# Designing a nanobody against the strand and helix of plant SUMO

A phenylalanine on a β-strand marked the centre of this site, offering a binder both an aromatic ring to lean on and a backbone to pair with. The target was small ubiquitin-related modifier (SUMO) from flowering plants (Mesangiospermae). Every structure described here, and every gain, loss or tie, was estimated by computation rather than measured.

Target sequence: MEKRGVRLQQQNRVPENCVDRSKNMSANDEDKKPAGDHINLKVKGQDGNEVFFRIKRSTQLKKLMNAYCDRQSVEINSIAFLFDGRRLRAEQTPDELEMEEGDEIDAMLHQTGGGIGF

Starting nanobody: QVQLVESGGGLVQPGGSLRLSCAASGFTFSNYVMGWFRQDPGKEREFVAALNSGGGITAYADSVKGRFTISRDNAKNTLYLQMNNPKPEDTAVYYCARGVYDYDDDIWVIDNYWGQGTQVTVSS

Predicted starting complex, target first:
Amino acid sequence: MEKRGVRLQQQNRVPENCVDRSKNMSANDEDKKPAGDHINLKVKGQDGNEVFFRIKRSTQLKKLMNAYCDRQSVEINSIAFLFDGRRLRAEQTPDELEMEEGDEIDAMLHQTGGGIGF
Amino acid sequence: QVQLVESGGGLVQPGGSLRLSCAASGFTFSNYVMGWFRQDPGKEREFVAALNSGGGITAYADSVKGRFTISRDNAKNTLYLQMNNPKPEDTAVYYCARGVYDYDDDIWVIDNYWGQGTQVTVSS
């Protein structure tokens, strides 16, 4: 059984640094754990566009939010992230929220006061 | 412009085998994490497998472990999925995907470049 001796970066080039630190999908112990160390989550924008993430269940959602906003080229303060109808806080984790594999986070454009023109 | 073109789908019998291919262009293929997703009509797209840029590290969904094998040929800019012993539940449209991995946060972010996919139908 290969716990975390498996890493997604075993080549001798520097390509991982050239593409925003791409590397590592934990392969794992997943078939033995109820949820494993990682979870796949989907962030769905108001335009219907979806961005998929694979993160540790202990990762603060701030990191997912930052990655989403960087990917979409928007300011993090312009987006409200909702899970199960509630606004997410940056310090929360998938474990604390009891998120499950494939759960959806809604990304909403943050308008002033939630009303038009305000 | 990033292009990912899936092929090799078709009808396969349970217990048989099928090999999917994904031809990549518009980026330096050997620098990226690559993966496969699949989607049934009316269902959400789900993760199947992923492979690091060098090909030495893999991840699989529990439902396909031991049956499917992901691989790549960086000289040909091609990602593969070998599907052995397919089951009716593996029937889906299969998509390849390019990802960006953040080592500091252990986050894989899937790029939003989706082709039309390739249909796999498992039936007797």

Numbering is sequential along each chain and follows no antibody scheme. Target residues are labelled as target or SUMO residues, and all others belong to the nanobody.

In the starting model, CDR3 ran alongside the strand, with Trp108 and Ile110 forming backbone hydrogen bonds to target Arg54 and Phe52, the central phenylalanine. Aspartates in the same loop reached target Lys56 on the strand and target Lys63 and Arg71 on the neighbouring helix. Each mutant was compared with the reference, meaning the best design up to that point, and its replacements were carried forward only if it became the new reference.

## CDR3 flanks and CDR1

The first mutant, D102W, replaced a CDR3 aspartate that had no stable contact with the target. It underperformed the reference in silico. The complex could not be modelled with confidence, so contacts did not explain the loss, although an effect on the loop's shape or charge was possible.

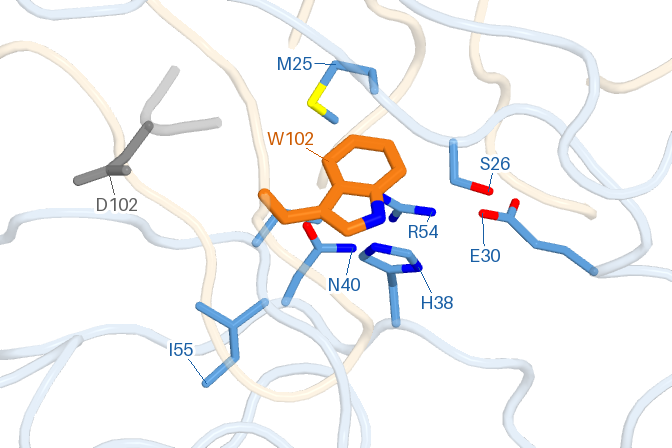
D102W is overlaid on the reference pose near target His38, Asn40 and Arg54, with the old side chain in gray, the new one in orange and target residues in blue. Throughout, dashed lines are the polar contacts of just the one model drawn; a bond that most other predictions lack is treated as absent in the text.

Y101L exchanged a tyrosine that rested against target Lys23 for leucine. The result was a predicted loss. No reliable binding geometry emerged, which left open whether the lysine contact had mattered in itself.

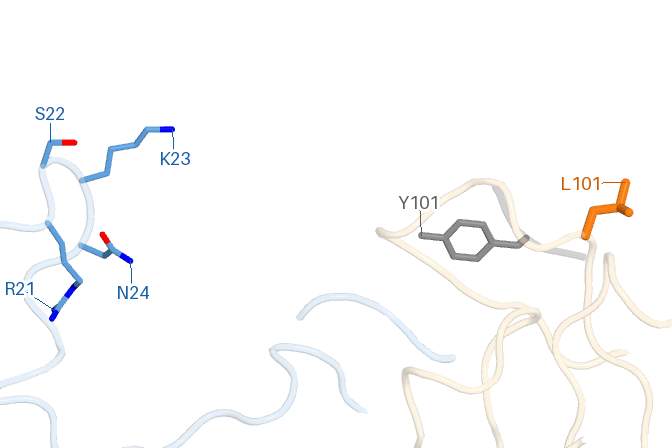
Y101L is shown with target Arg21, Ser22, Lys23 and Asn24.

At the other end of CDR3, D111W replaced the aspartate that formed a salt bridge with target Arg71. The predicted loss was large, and the nanobody's placement became uncertain. Tryptophan cannot balance an arginine's charge, so the missing ion pair was a likely cause, perhaps compounded by the added bulk.

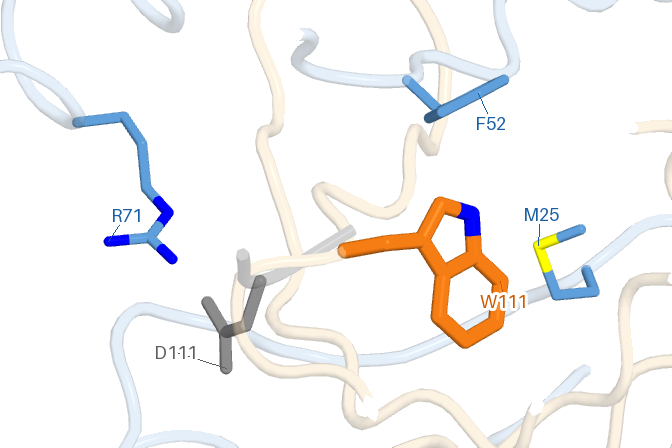
D111W is overlaid on the reference pose with target Met25, Phe52 and Arg71.

N31L+Y101M+Y113F altered Asn31 in CDR1, which touched target Val19, along with Tyr101 beside target Lys23 and Tyr113, which had no regular partner. The mutant was about level with the reference in silico and was not kept. None of the new side chains held a contact. In a shifted pose, Asp104 formed a salt bridge with target Lys63 as Asp105 stopped packing there, and Asp106 met target Thr59 and the backbone of target Lys56. The original contacts of Asn31 and Tyr101 therefore seemed dispensable, or at least open to compensation.

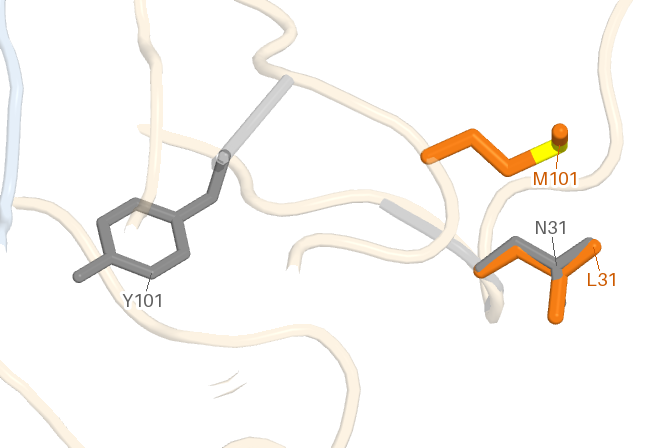
N31L and Y101M are shown with the old binder overlaid on the new pose and no target residue near enough to draw.

D102W+N112G combined tryptophan at the contact-free position 102 with removal of the asparagine that hydrogen-bonded to target Asn49. A predicted loss followed, with no dependable model of the complex. Because D102W had already underperformed alone, the result said little about the glycine.

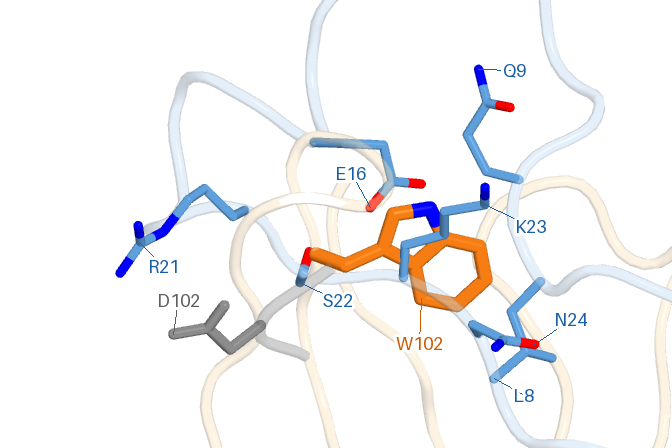
D102W is overlaid on the reference pose among target residues including Gln9, Arg21 and Lys23.

## CDR2 and the groove between strand and helix

N52D+I57T+V109M changed two CDR2 residues and one in CDR3. The nanobody's Asn52 had no lasting contact, Ile57 only grazed target Met25, and Val109 lay against target Phe53 and Arg71. This mutant outperformed the reference in silico by a wide margin and took its place.

Met109 kept the valine's partners and also reached target Val51 and Ala67, spanning strand and helix. Asp52 and Thr57 made no steady contacts, and a shift in pose cost the Asn112 hydrogen bond to target Asn49 and the packing of Trp114 on target Phe52. Better filling of the groove by a long, flexible, nonpolar side chain was the most plausible explanation, but the methionine was never tested apart from the CDR2 replacements.

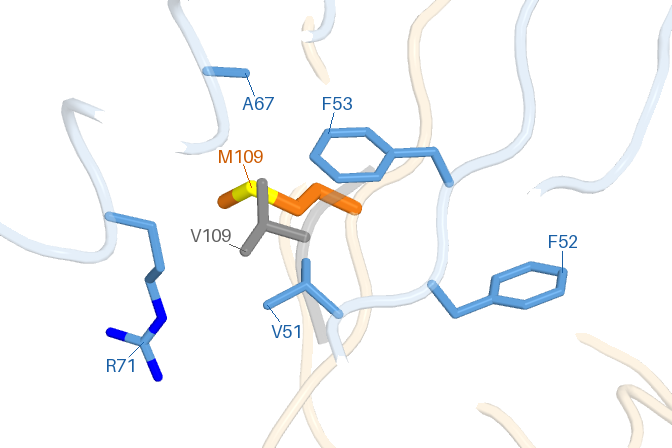
V109M is shown with target Val51, Phe52, Phe53, Ala67 and Arg71, the old binder overlaid on the new pose.

## The acidic stretch of CDR3

D106I+I107L replaced Asp106, which hydrogen-bonded to target His38 and lay against both it and target Lys56, and Ile107, which touched target Phe53, Ile55 and Lys63. The pair brought a large predicted loss. Ile106 merely brushed target Arg54, while Leu107 sat against target Phe53, Ile55 and Leu64. The pose moved, and framework Glu44 lost its salt bridge to target Lys42. A nonpolar residue probably suited the aspartate's polar surroundings poorly, though the leucine may have contributed.

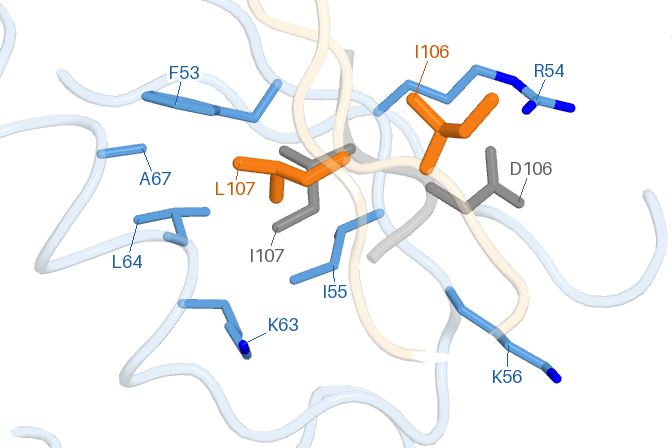
D106I and I107L are shown with target residues including Phe53, Arg54, Ile55 and Leu64.

D105T removed the charge from a residue that both packed against target Lys63 and formed a salt bridge with it. This mutant underperformed in silico. Thr105 preserved only the packing. As the pose adjusted, Asp106 traded its hydrogen bond to target His38 for a salt bridge with target Lys56. The loss suggested that proximity to target Lys63 was worth less without an opposing charge.

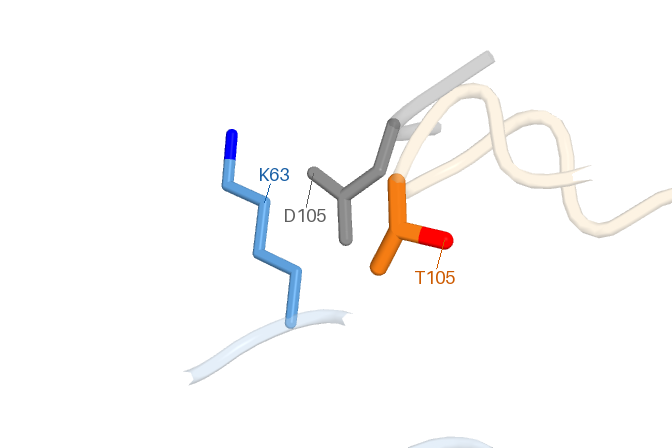
D105T is shown beside target Lys63, the old binder overlaid on the new pose.

D106H changed only the aspartate lying against target His38 and Lys56. A large predicted loss resulted, and the nanobody could not be placed reliably. Histidine can form hydrogen bonds but is larger and lacks the negative charge, so a compact carboxylate appeared to matter here.

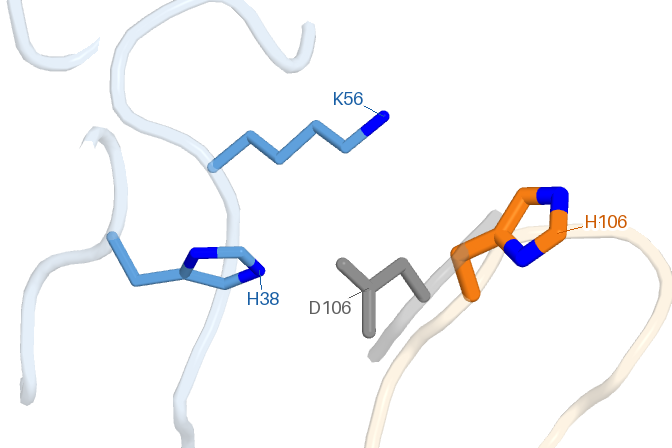
D106H is overlaid on the reference pose with target His38 and Lys56.

In D104G+W108I+N112D, Asp104 had no consistent partner, Trp108 paired with the backbone of target Arg54 and packed against that residue, and Asn112 lightly touched target Arg71. The mutant underperformed badly in silico and gave no trustworthy pose. Losing a broad aromatic face beside arginine, or loosening the loop with glycine, could have been responsible, but the effects were not separable.

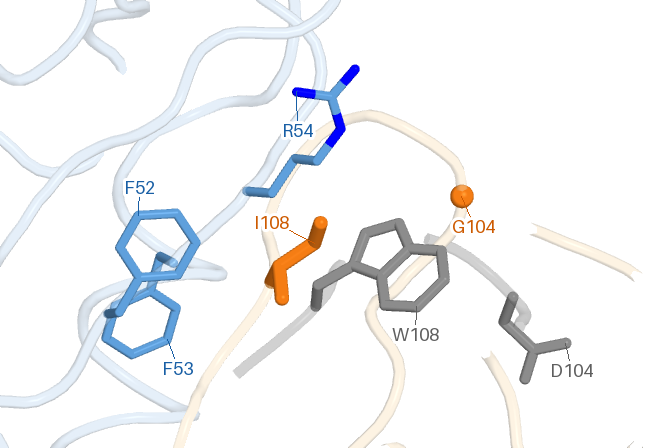
W108I and D104G are overlaid on the reference pose with target Phe52, Phe53 and Arg54.

## CDR1 and the middle of CDR3

V33A shortened a CDR1 residue that made no sustained contact with SUMO. It produced a large predicted gain and became part of the reference. Ala33 made no such contact either, although the pose shifted. The contacts did not account for the gain; one possibility was that a smaller side chain let CDR3 settle more favorably against the nanobody's own surface.

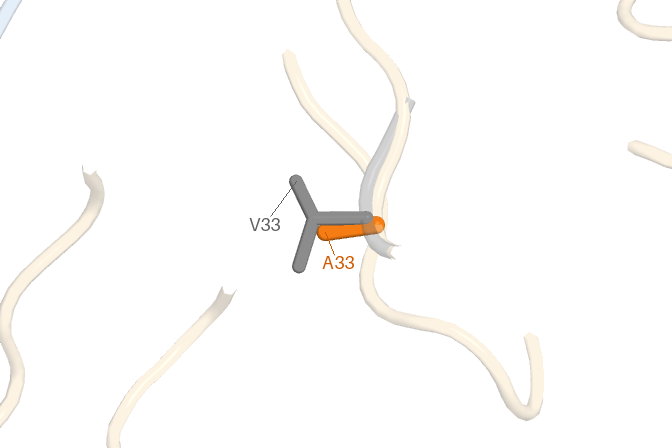
V33A is shown with the old binder overlaid on the new pose and no target residue within drawing range.

D106S put a small, neutral, polar residue in place of the aspartate beside target His38 and Lys56. In silico, it fell far short of the reference. Ser106 paired with the backbone of target Lys56, touched target Thr59 and hydrogen-bonded to target Lys63. In the rearranged complex, Asp102 and Asp104 formed salt bridges with that lysine while Asp105 let go of it. These new contacts apparently could not make up for the original arrangement, including the bond to target His38.

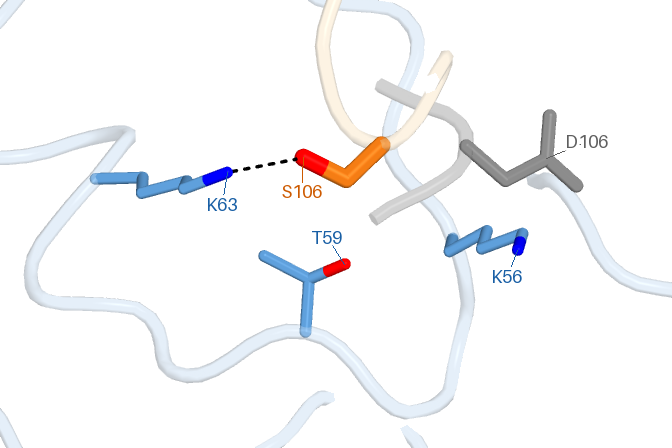
D106S is shown with target Lys56, Thr59 and Lys63, the old binder overlaid on the new pose.

D102S+I107V changed the unpartnered Asp102 and trimmed Ile107, which rested on target Ile55 and Lys63. The predicted loss was large, and no pose was well defined. Valine may have been too short to fill the isoleucine's space, but position 102 had already proved sensitive on its own.

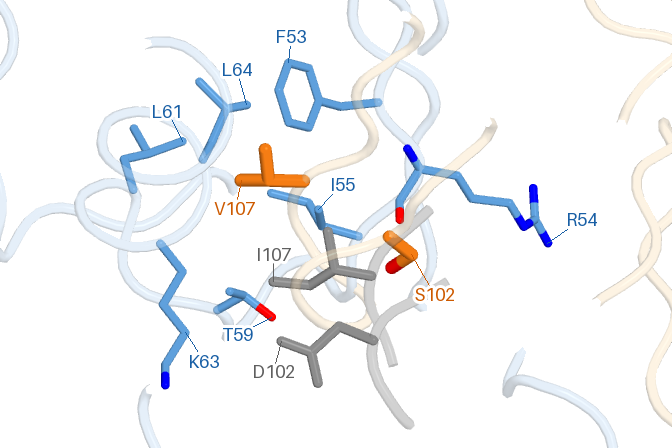
I107V and D102S are overlaid on the reference pose with target residues including Phe53, Ile55 and Lys63.

D104T+D105K neutralized Asp104, which lacked a steady contact, and reversed the charge of Asp105, the salt-bridge partner of target Lys63. It underperformed heavily in silico. Thr104 found no partner, and Lys105 still lay against the target lysine but could not form the ion pair. Together with D105T, this pointed to a preference for negative charge at 105, though position 104 may have added to the cost.

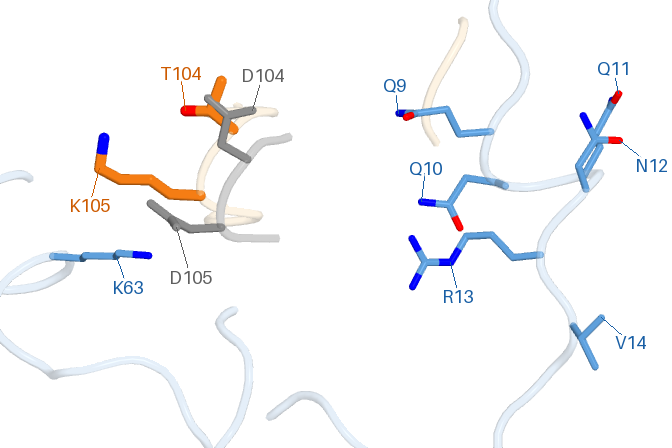
D105K and D104T are shown with target Lys63 and the target segment from Gln9 to Val14.

## The strand-pairing segment and its surroundings

G55T+V100T+M109N altered Gly55 in CDR2 and Val100 in CDR3, neither in regular contact with SUMO, and Met109, which touched target Val51, Phe53, Ala67 and Arg71. The outcome was a large predicted loss. The pose shifted, neither threonine engaged the target, and Asn109 retained only target Phe53. A short, polar amide probably filled this largely nonpolar groove poorly, although it was not tested alone.

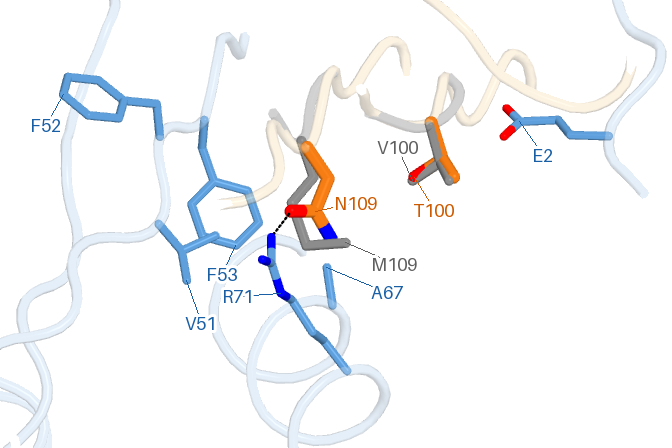
M109N and V100T are shown with target residues including Val51, Phe53, Ala67 and Arg71, the old binder overlaid on the new pose.

D102Y+I107L+M109Q replaced the same groove-filling methionine, along with Ile107 against target Ile55 and Lys63 and the contact-free Asp102. This mutant underperformed by a wide margin in silico, leaving no credible pose to inspect. Glutamine approaches methionine in length, so its polarity may have been a liability, but positions 102 and 107 had also figured in earlier losses.

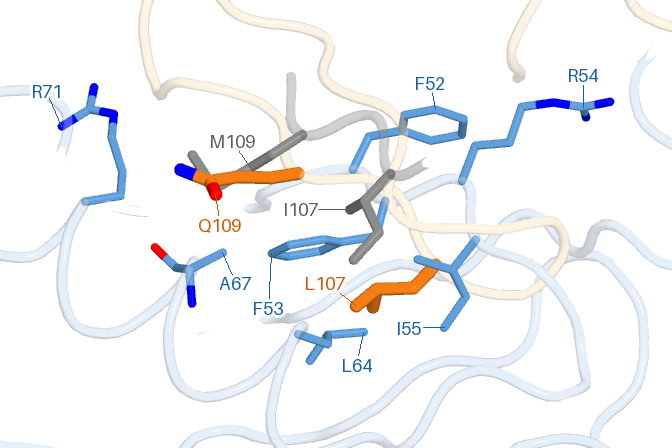
M109Q and I107L are overlaid on the reference pose with target residues including Phe53, Ile55, Ala67 and Arg71.

V100T+I110F changed Val100, which had no steady partner, and Ile110, which packed against target Phe52 and paired with its backbone. It gave a predicted gain, and both replacements entered the reference. Phe110 kept both interactions, while Thr100 made no lasting contact. The pose shifted so that Ala59 left target Arg54 and Arg98 no longer sat near the like charge of target Arg71. Aromatic packing or reduced repulsion could have helped, but neither replacement could be credited alone.

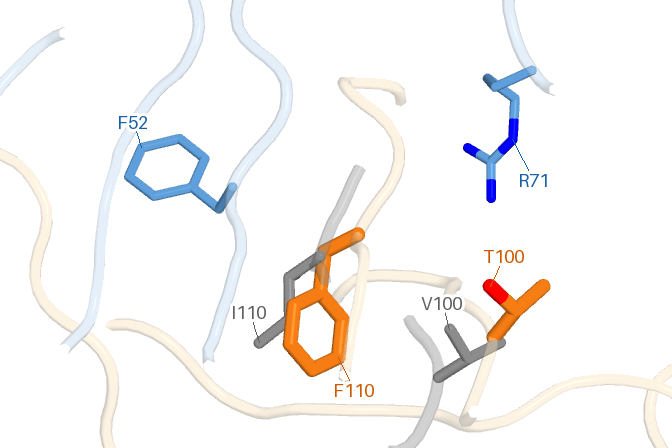
I110F and V100T are shown with target Phe52 and Arg71.

D106S+F110Q replaced the aspartate contacting target His38 and Lys56 and the phenylalanine lying on target Phe52. The combination led to a large predicted loss. Ser106 again engaged target Lys56, Thr59 and Lys63. Gln110 kept the pairing and packing with target Phe52 and added a hydrogen bond involving the backbone to target Arg71, while Asn112 stopped packing against target Asn49. D106S alone had already been very costly, so the glutamine's effect remained unclear.

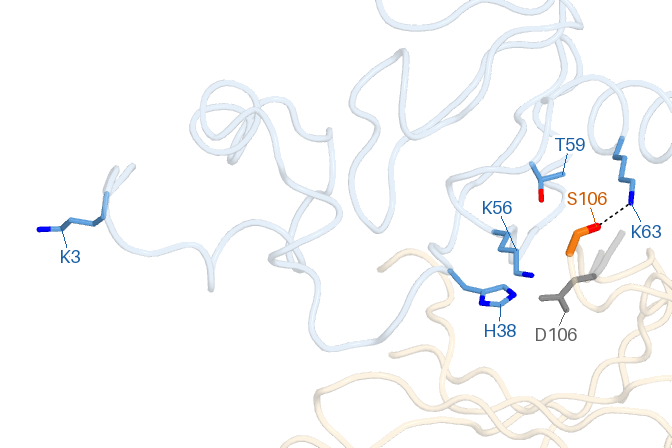
D106S is shown with target Lys3, His38, Lys56, Thr59 and Lys63.

## The whole interface

The best design was N52D+I57T+V109M with V33A and V100T+I110F added. It far outperformed the starting nanobody in silico, and its interface was modelled with confidence.

Final sequence: QVQLVESGGGLVQPGGSLRLSCAASGFTFSNYAMGWFRQDPGKEREFVAALDSGGGTTAYADSVKGRFTISRDNAKNTLYLQMNNPKPEDTAVYYCARGTYDYDDDIWMFDNYWGQGTQVTVSS

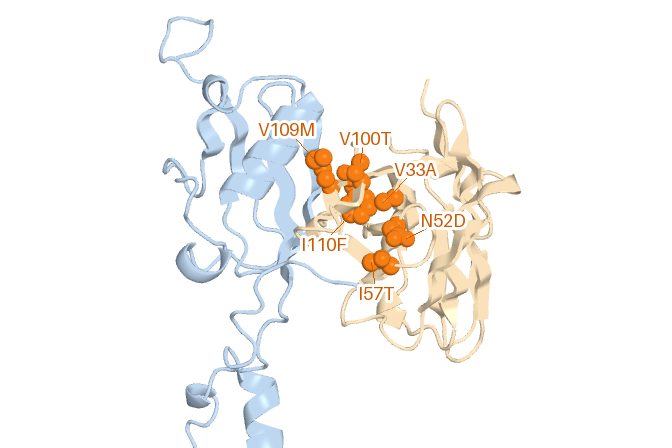
The final complex is shown with the target in pale blue, the nanobody in pale orange and the side chains that differ from the start as orange spheres.

The predictions favored an interface carried by CDR3 positions 105 to 112, with the backbones of Trp108 and Phe110 paired to target Arg54 and Phe52. Aromatic side chains occupied both positions in the best design, although neither was tested in isolation. Alternating with them, nonpolar residues were favored between strand and helix: Ile107 against target Ile55 and Lys63, and the longer Met109 across target Val51, Phe53, Ala67 and Arg71.

Around that core, the models preferred aspartate at 105 for target Lys63, at 106 for target His38 and Lys56, and at 111 for target Arg71, each supported by a single replacement. Asn112 hydrogen-bonded to target Asn49. The framework, which was never varied, contributed Phe37 and Trp114 against target Phe52, Phe47 against target Asn40 and Arg54, and Glu44 opposite target Lys42. Away from the direct contacts, alanine was strongly favored over valine at 33.

The predictions argued against neutralizing or reversing the contacting aspartates and, less conclusively, against polar residues at 109 or changes to Ile107 and Trp108. They also advised caution at Asp102, since every mutant that replaced it underperformed even though it had no steady partner on the target.